# Antibody variants against an AraC-like DNA-binding protein

A helical tyrosine, flanked by an arginine and a histidine, marks the site where an antibody Fv meets an AraC-like DNA-binding protein from Roseimicrobium. Every structure and outcome here comes from structure prediction, with no binding measured.

Target sequence: MSNRHPSQIPPAQRVAELIESSLENPPSLRALAQEVNMTPFQLSRLFRRYHGETIPGYIRRLRMARAASMLIKSNMMIGQISHAVGYQSLGAFVRGFTREIGKTPSVYRRETRANREKSGVLGLVAAWMHELCFPVMDVMKLCC

Starting Fv: VH: EVQLVESGGGLVQPGGSLRLSCAASGFNFLIYIMHWVRQAPGKGLEWVAAINAFNGNTYYADSVKGRFTISADTSKNTAYLQMNSLRAEDTAVYYCSRYSASTGLAVWGQGTLVTVSS VL: DIQMTQSPSSLSASVGDRVTITCRASQDTYGYFAWYQQKPGKAPKLLIYSATSLQSGVPSRFSGSRSGTDFTLTISSLQPEDFATYYCQQLDDGRLTFGQGTKVEIK

The two are predicted to dock like this:
């Protein structure tokens, strides 16, 4: 990854990287195609062939995946998450998320966090270890 | 921290069925395409099936098409392989792996053994 | 489907030797090619992705190259821990194909 010349990267991989880096406002299909010296038609066919989905489908998938991650890992308001992943309308985001994930963003957040807490055998062990490793910073580096 | 854990393997008679599970943790299931790859004893790797859990698109090797069904439950972060009409040739260790265009199949489970024997 | 021809099917080499394994794809894959190492009883381990990119944590003695539809994995100086079977892999239209494998035995 770090030492590759851009022209040696597979064209569809280069396009995927560009989309990922600007997910909230990705380049147009025409701009993406120009980047890899292809027509929009050629790029669309290549991308589907080597990524198994269309470019618009890939963008939607990544946006929903990023939103799902933000719902779990942060306390951002649903509207903030919607905007952060490139939706101009909260309603469109909520409908799209619900269609693809099967739950509204708020239900997804609540239920996924609850499921992780219920499955948290490691969390119970960590709580016991925390009590045993009581707060001495140097000992915590070794014990916890 | 990123893990894939297969389960559901075992001994089954020809013509029988099994369902394999691939439980994912430590990563966002929707970013990746999930794959099943199998390896018969003493043989090479054989791709079996893939699913894009986001859009529901599925892909199958010709050797399993019509008999196996891949599915996913995004709320449980788990992919499944329903295997019906099993044959002796399906005997293998079954691995799940996650695929990304930028990394290929970088993360693999430990595998689960399926033995089809009369 | 793209057909893949991996060669050789096996080889024996001494520690320190330069080892080359090749795969030929039946059509242009645009560099969507990967190399895996597998030791007995273990899951495959990704070595090279995108034909030439070294996976994190893989020793620099491993390298990949591409010339058209010909792909090569090279181990510049074979080590005892490199005894394994190696597979190439490509993606086409959502489907993966693995080469037949190359078993590398240490003399």
């Amino acid at each position: 990854m770090s030492n590759r010349h851009p022209s040696q990267i597979p064209p569809a991989q280069r396009v995927a990287e560009l989309i990922e880096s600007s997910l909230e406002n990705p380049p147009s299909l025409r701009a993406l195609a120009q980047e890899v010296n292809m027509t929009p038609f050629q790029l669309s066919r290549l991308f589907r062939r080597y990524h198994g989905e269309t470019i618009p489908g890939y963008i939607r998938r990544l946006r929903m995946a990023r939103a799902a991650s933000m719902l779990i890992k942060s306390n951002m308001m649903i509207g903030q998450i919607s905007h952060a992943v490139g939706y101009q309308s909260l309603g469109a985001f909520v409908r799209g998320f619900t269609r693809e994930i099967g739950k509204t963003p708020s239900v997804y957040r609540r239920e996924t966090r609850a499921n992780r807490e219920k499955s948290g055998v490691l969390g119970l062990v960590a709580a016991w270890m925390h009590e045993l490793c009581f707060p001495v910073m140097d000992v915590m580096k070794l014990c916890c | 921290e990123v893990q894939l854990v297969e389960s559901g393997g075992g001994l089954v008679q020809p013509g029988g069925s099994l369902r394999l599970s691939c439980a994912a943790s430590g990563f966002n299931f929707l970013i990746y395409i999930m794959h099943w790859v199998r390896q018969a004893p003493g043989k090479g790797l054989e791709w079996v099936a893939a699913i894009n859990a986001f859009n529901g698109n599925t892909y199958y090797a010709d050797s399993v098409k019509g008999r196996f069904t891949i599915s996913a439950d995004t709320s449980k972060n788990t992919a499944y392989l329903q295997m019906n009409s099993l044959r002796a040739e399906d005997t293998a260790v079954y691995y799940c792996s996650r695929y990304s265009a930028s990394t290929g199949l970088a993360v693999w489970g430990q595998g689960t053994l399926v033995t089809v024997s009369s | 489907d793209i057909q893949m021809t991996q060669s050789p099917s096996s080889l024996s080499a001494s520690v320190g030797d330069r080892v080359t394994i090749t795969c030929r794809a039946s059509q242009d894959t645009y560099g969507y090619f990967a190399w895996y190492q597998q030791k007995p009883g273990k899951a495959p381990k990704l070595l090279i992705y995108s034909a030439t990119s070294l996976q994190s944590g893989v020793p620099s003695r491993f390298s990949g190259s591409r010339s058209g539809t010909d792909f090569t994995l090279t181990i510049s100086s074979l080590q005892p821990e490199d005894f394994a079977t190696y597979y190439c892999q490509q993606l086409d239209d959502g489907r993966l194909t693995f080469g037949q494998g190359t078993k590398v035995e240490i003399k």

Numbering is sequential along each chain. Each variant is compared with the parent sequence, the best design so far.

## Variant 1

Light-chain Y30 rests against target L46 and Y50, while light-chain L91 only grazes that tyrosine. What does Y30Q + L91W do?

Prediction: Binding is weaker. W91 packs against target Y50 and hydrogen-bonds to its backbone, but Q30 makes little contact, and light-chain Y32 loses its hydrogen bond to target H51. The bulky tryptophan may cause the accompanying shift in pose.

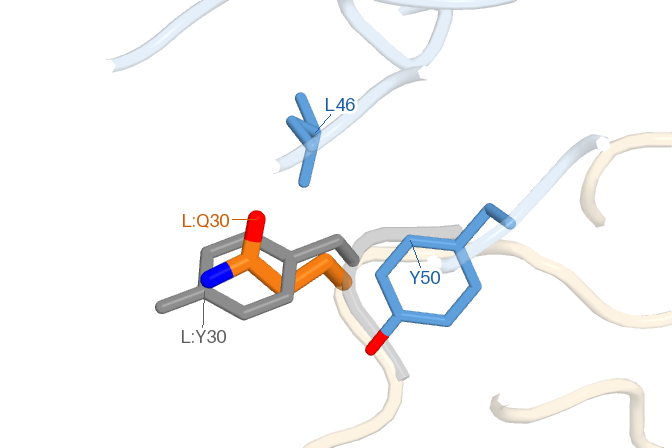
Light-chain Y30Q near target L46 and Y50, with the old binder laid onto the new pose (old side chain gray, new orange, target blue). Dashes in these pictures mark polar contacts in a single prediction; the discussion ignores those that don't recur across predictions.

## Variant 2

Light-chain T29 brushes target Y50, which neighboring Y30 also touches. How does T29H + Y30Q fare?

Prediction: It scores level with the parent sequence. In a shifted pose, Q30 packs against target P11 and L46 and forms a backbone hydrogen bond with A12. Heavy-chain bonds to target Y108 and Q13 replace those to A65 and R61, apparently an even trade.

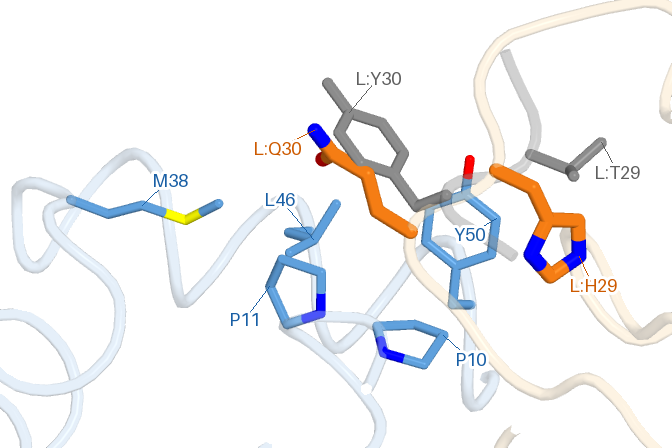
Light-chain T29H + Y30Q with target P10, P11, M38, L46 and Y50.

## Variant 3

Heavy-chain N55 just reaches target E53. What follows from N55Y?

Prediction: Binding is essentially unchanged. The tyrosine lies against target G57 and R61 and hydrogen-bonds to the G57 backbone. The pose moves, however, and other heavy-chain contacts with target I101 and R60 disappear, probably cancelling the gain.

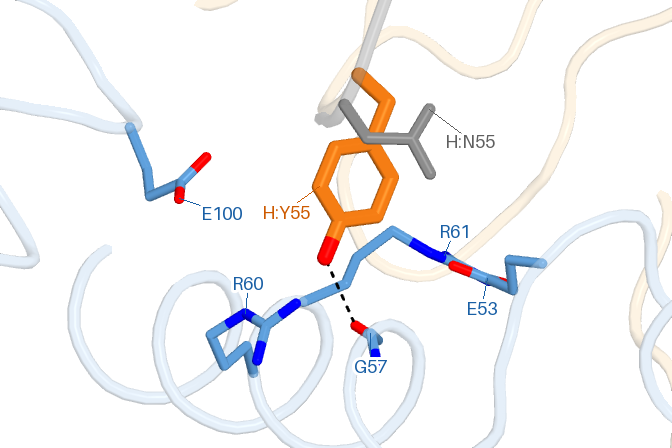
Heavy-chain N55Y among target E53, G57, R60, R61 and E100.

## Variant 4

Heavy-chain Y99 skims target Y50. What happens when Y99F removes its hydroxyl?

Prediction: The variant ties with the parent sequence. The pose shifts and F99 has no lasting target contact, suggesting that the hydroxyl contributes little.

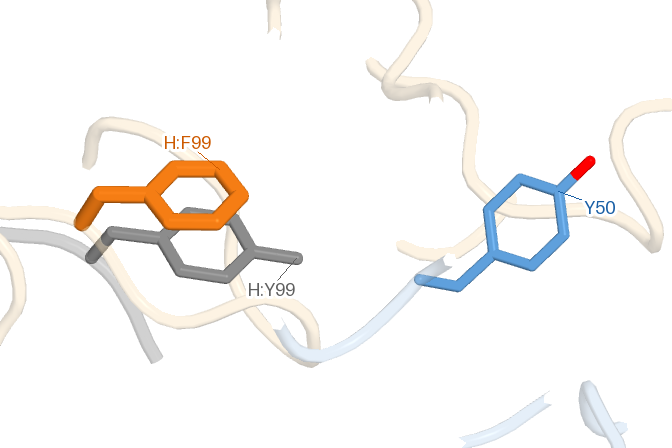
Heavy-chain Y99F near target Y50.

## Variant 5

Heavy-chain Y32 grazes target R61, and light-chain framework residue Y49 has no stable target contact. What about heavy-chain Y32L + light-chain Y49E?

Prediction: The pair comes out behind, with no reliable binding pose. The old contacts do not explain this, though either ring might support the antibody's own loops.

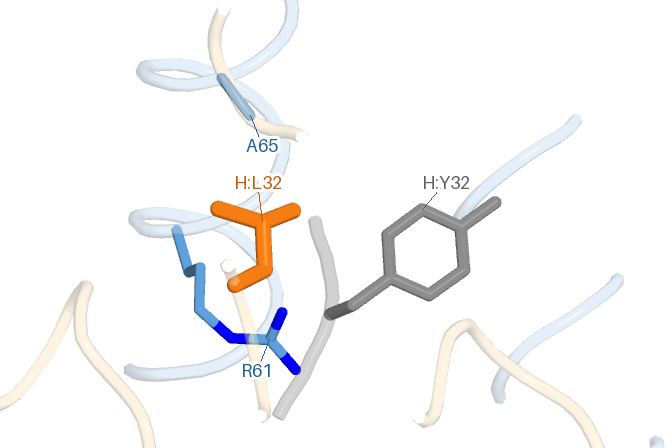
Heavy-chain Y32L near target R61 and A65, with the variant laid onto the earlier design's pose.

## Variant 6

Heavy-chain Y32 lightly touches target R61. Light-chain Y32 packs against target P10, A12 and Y50 and hydrogen-bonds to H51 and the A12 and Q13 backbone. What does heavy-chain Y32R + light-chain Y32F do?

Prediction: Binding is far weaker, and the Fv cannot be placed with confidence. Arginine could repel target R61, while phenylalanine keeps a bulky ring without its hydrogen-bonding hydroxyl. Either might be responsible.

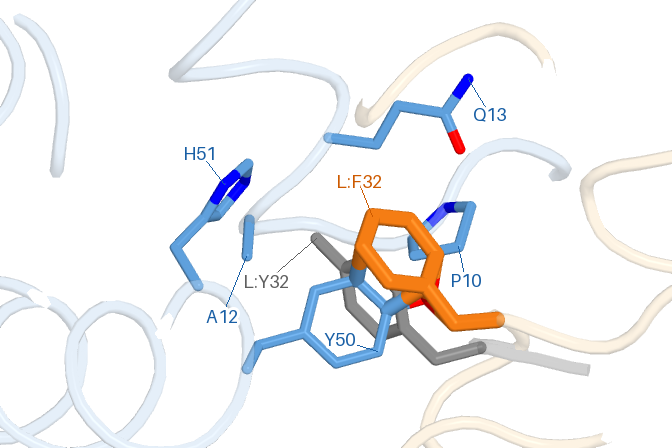
Light-chain Y32F with target P10, A12, Q13, Y50 and H51.

## Variant 7

Heavy-chain L30 packs against target A65 and I101, its backbone bonded to R61. Light-chain S50 touches target P10 and hydrogen-bonds to Q13. How does heavy-chain L30E + light-chain S50Q compare?

Prediction: It scores far below the parent sequence, leaving the pose uncertain. A charge on the nonpolar A65 and I101 patch is a plausible cause, but the glutamine may contribute.

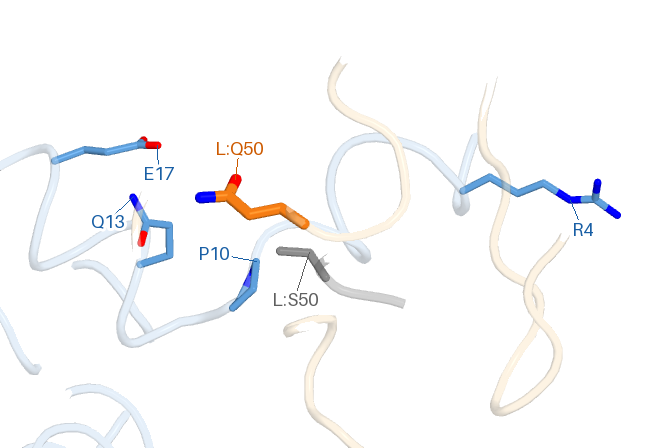
Light-chain S50Q with target R4, P10, Q13 and E17.

## Variant 8

Heavy-chain F54 nestles among target R60, R61, M64 and E100, and light-chain Y30 lies against target L46 and Y50. What comes of heavy-chain F54Y + light-chain Y30W?

Prediction: Together they destabilize the complex, and no dependable pose emerges. Both rings grow, so crowding at either site is possible.

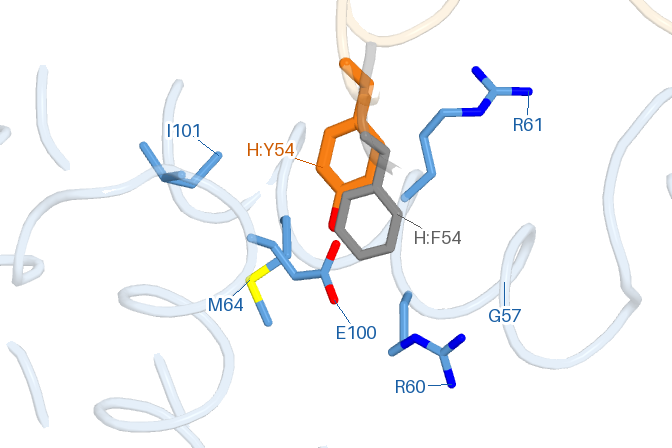
Heavy-chain F54Y amid target G57, R60, R61, M64, E100 and I101.

## Variant 9

Light-chain D92 forms a salt bridge with target R49, and light-chain T29 brushes target Y50. What is the effect of T29S + D92T?

Prediction: The variant comes out behind. S29 keeps the faint contact, while neutral T92 only grazes target R49 and Y50. Losing the charge pair is the likelier cause, despite new packing between light-chain D93 and target R49.

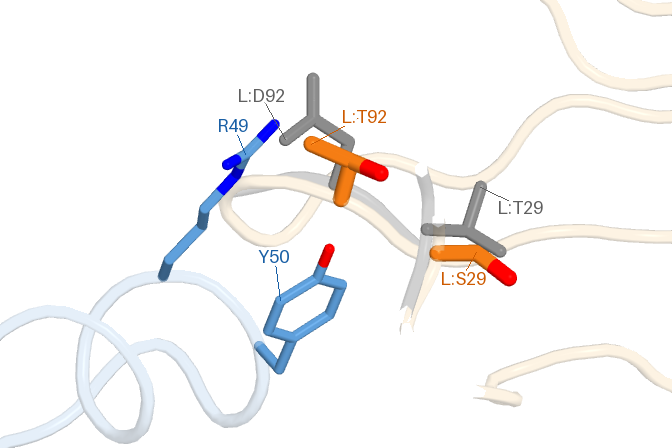
Light-chain T29S + D92T beside target R49 and Y50.

## Variant 10

Heavy-chain I31 touches target A65 and bonds through its backbone to R61, while heavy-chain F54 contacts target R60, R61, M64 and E100. Where does I31V + F54H land?

Prediction: It scores below the parent sequence, without a trustworthy pose. Polar histidine may suit the methionine and arginine stems less well than phenylalanine, although the shorter valine could also matter.

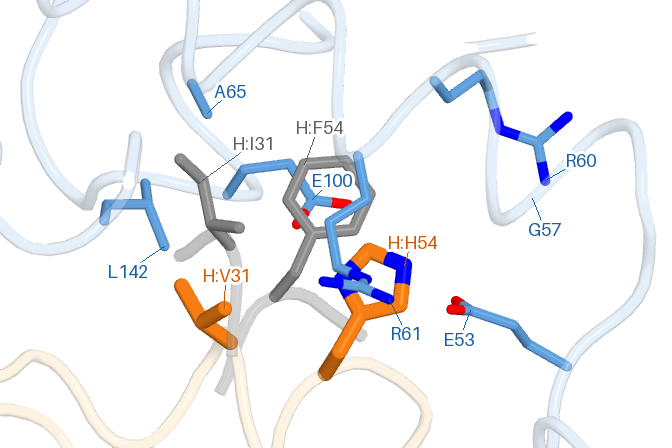
Heavy-chain I31V + F54H with target E53, G57, R60, R61, A65 and E100.

## Variant 11

Light-chain Y32 contacts target P10, A12, Q13, Y50 and H51, partly through hydrogen bonds. What does Y32P do?

Prediction: This substitution stabilizes the complex and joins the parent sequence. Proline packs against target Q13 and H51 as the pose shifts. Light-chain Y30 gains a backbone bond to target A12, and heavy-chain A101 bonds to target Q13 and touches Y58, though heavy-chain L30 loses its bond to target R61.

Similar gains leave variant 2 level, so they are not the whole explanation. Compact, rigid proline may also hold the loop in a favorable shape.

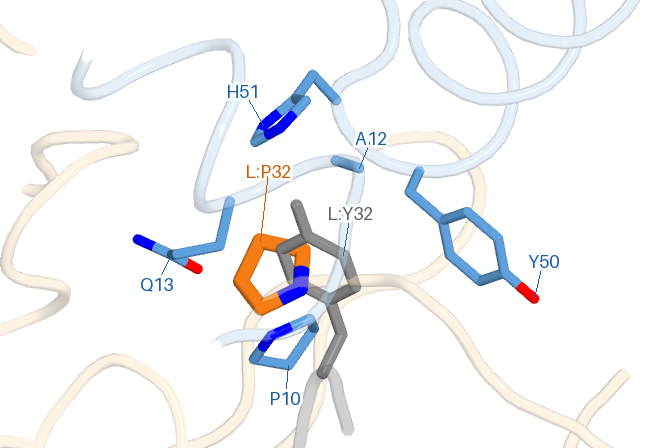
Light-chain Y32P with target P10, A12, Q13, Y50 and H51.

## Variant 12

Light-chain S50 now hydrogen-bonds to target Q13 and E17, while light-chain D28 skims target Y50. How does D28N + S50M perform?

Prediction: Binding stays about the same. N28 loses steady contact, and M50 spreads over target I9, Q13, R14 and E17. A backbone bond to target Q13 passes from heavy-chain A101 to light-chain F33. Packing seems to compensate for the serine's hydrogen bonds.

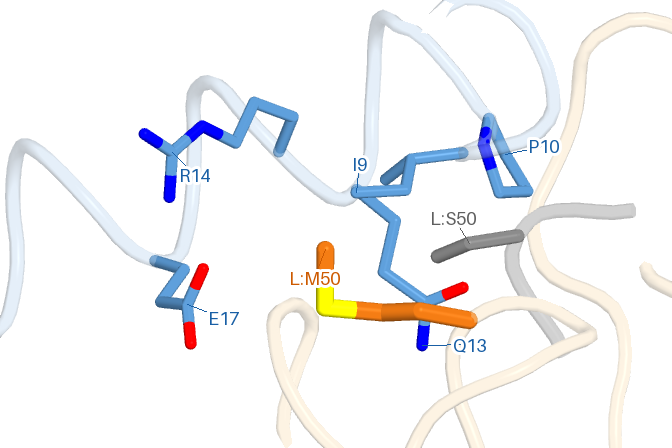
Light-chain S50M with target I9, P10, Q13, R14 and E17.

## Variant 13

With light-chain S50 still bonded to target Q13 and E17, what does S50V bring?

Prediction: Binding is much weaker, and no convincing pose remains. Since methionine is tolerated, neither size nor the missing hydroxyl seems sufficient explanation. Valine's branching next to the backbone may fit poorly.

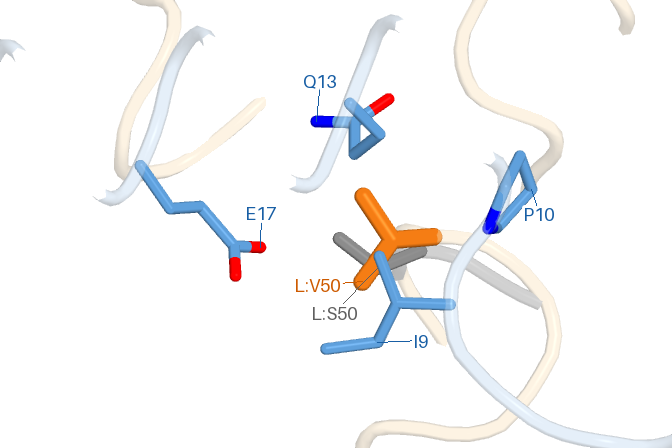
Light-chain S50V near target I9, P10, Q13 and E17, with the variant laid onto the earlier design's pose.

## Variant 14

Light-chain Y30 now touches target P11, L46 and Y50 and bonds to the A12 backbone. Light-chain S50 bonds to target Q13 and E17. What about Y30Q + S50A?

Prediction: The pair comes out ahead, and both substitutions are kept. Q30 retains those contacts and adds a backbone hydrogen bond to target Y50. A50 packs against target I9 and Q13, and light-chain F33 gains a backbone bond to that glutamine. Slimmer side chains may allow a closer approach, but Y30Q brings no gain in its earlier pairings and cannot be credited alone.

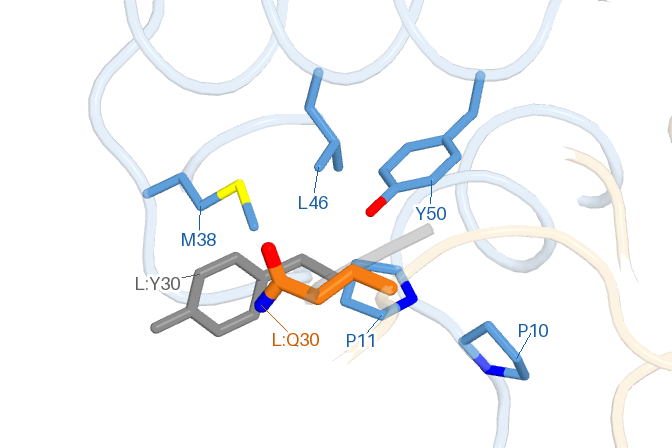
Light-chain Y30Q with target P10, P11, M38, L46 and Y50.

## Variant 15

Heavy-chain I31 contacts target A65 and R61, and light-chain T29 grazes target Y50. What results from heavy-chain I31Q + light-chain T29H?

Prediction: Binding is stronger, and both substitutions are carried forward. Q31 preserves the isoleucine's contacts. Light-chain H29 and P32 now pack against target Y50, while heavy-chain S102 loses a backbone bond to target Q13. Fuller enclosure of the tyrosine may explain the gain, though neither substitution is tested alone.

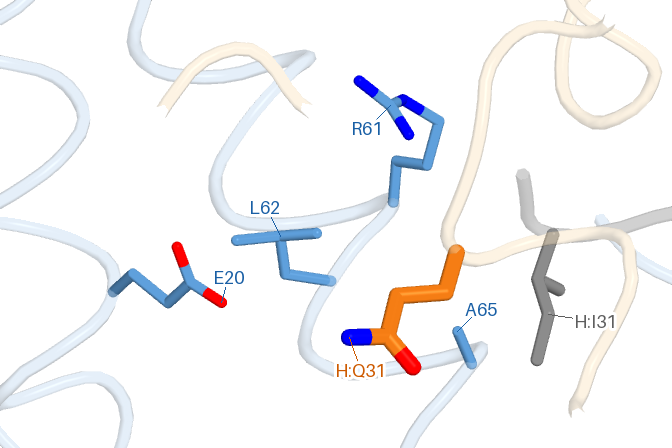
Heavy-chain I31Q with target E20, R61, L62 and A65, the old binder laid onto the new pose.

## What does this target want from a binder?

Variant 15 is the best overall and scores far above the starting Fv, with a confidently predicted interface. It carries heavy-chain I31Q and light-chain T29H + Y30Q + Y32P + S50A.

Final Fv: VH: EVQLVESGGGLVQPGGSLRLSCAASGFNFLQYIMHWVRQAPGKGLEWVAAINAFNGNTYYADSVKGRFTISADTSKNTAYLQMNSLRAEDTAVYYCSRYSASTGLAVWGQGTLVTVSS VL: DIQMTQSPSSLSASVGDRVTITCRASQDHQGPFAWYQQKPGKAPKLLIYAATSLQSGVPSRFSGSRSGTDFTLTISSLQPEDFATYYCQQLDDGRLTFGQGTKVEIK

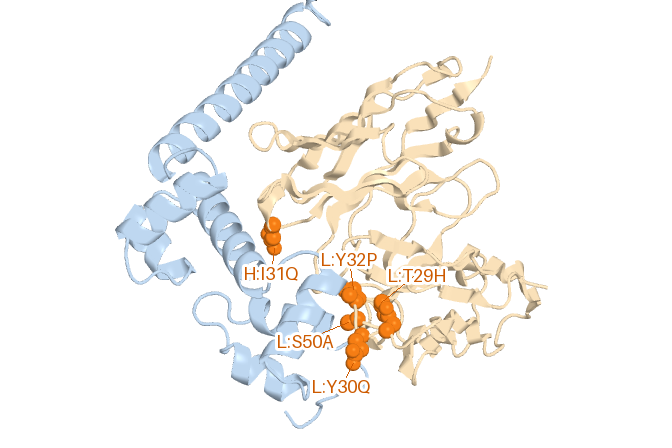
The final complex, with the target pale blue, the binder pale orange and side chains that differ from the start as orange spheres.

The predictions favor surrounding target Y50 with light-chain histidine at 29, glutamine at 30 and compact proline at 32, while acidic light-chain D92 pairs with target R49. Near target Q13, they favor a small, unbranched residue at light-chain 50, with backbone hydrogen bonds from light-chain F33 and heavy-chain A101. On the heavy-chain side, nonpolar L30 and the neutral Q31 cover target A65, and the plain aromatic ring of F54 lies against target R60, R61 and M64.

The clearest substitution to avoid is valine at light-chain 50. Replacing heavy-chain Y32 or F54, putting a charge at heavy-chain 30, neutralizing light-chain D92 and adding tryptophan at light-chain 30 or 91 also accompany weaker predicted binding, but only in pairs, so those warnings are less certain.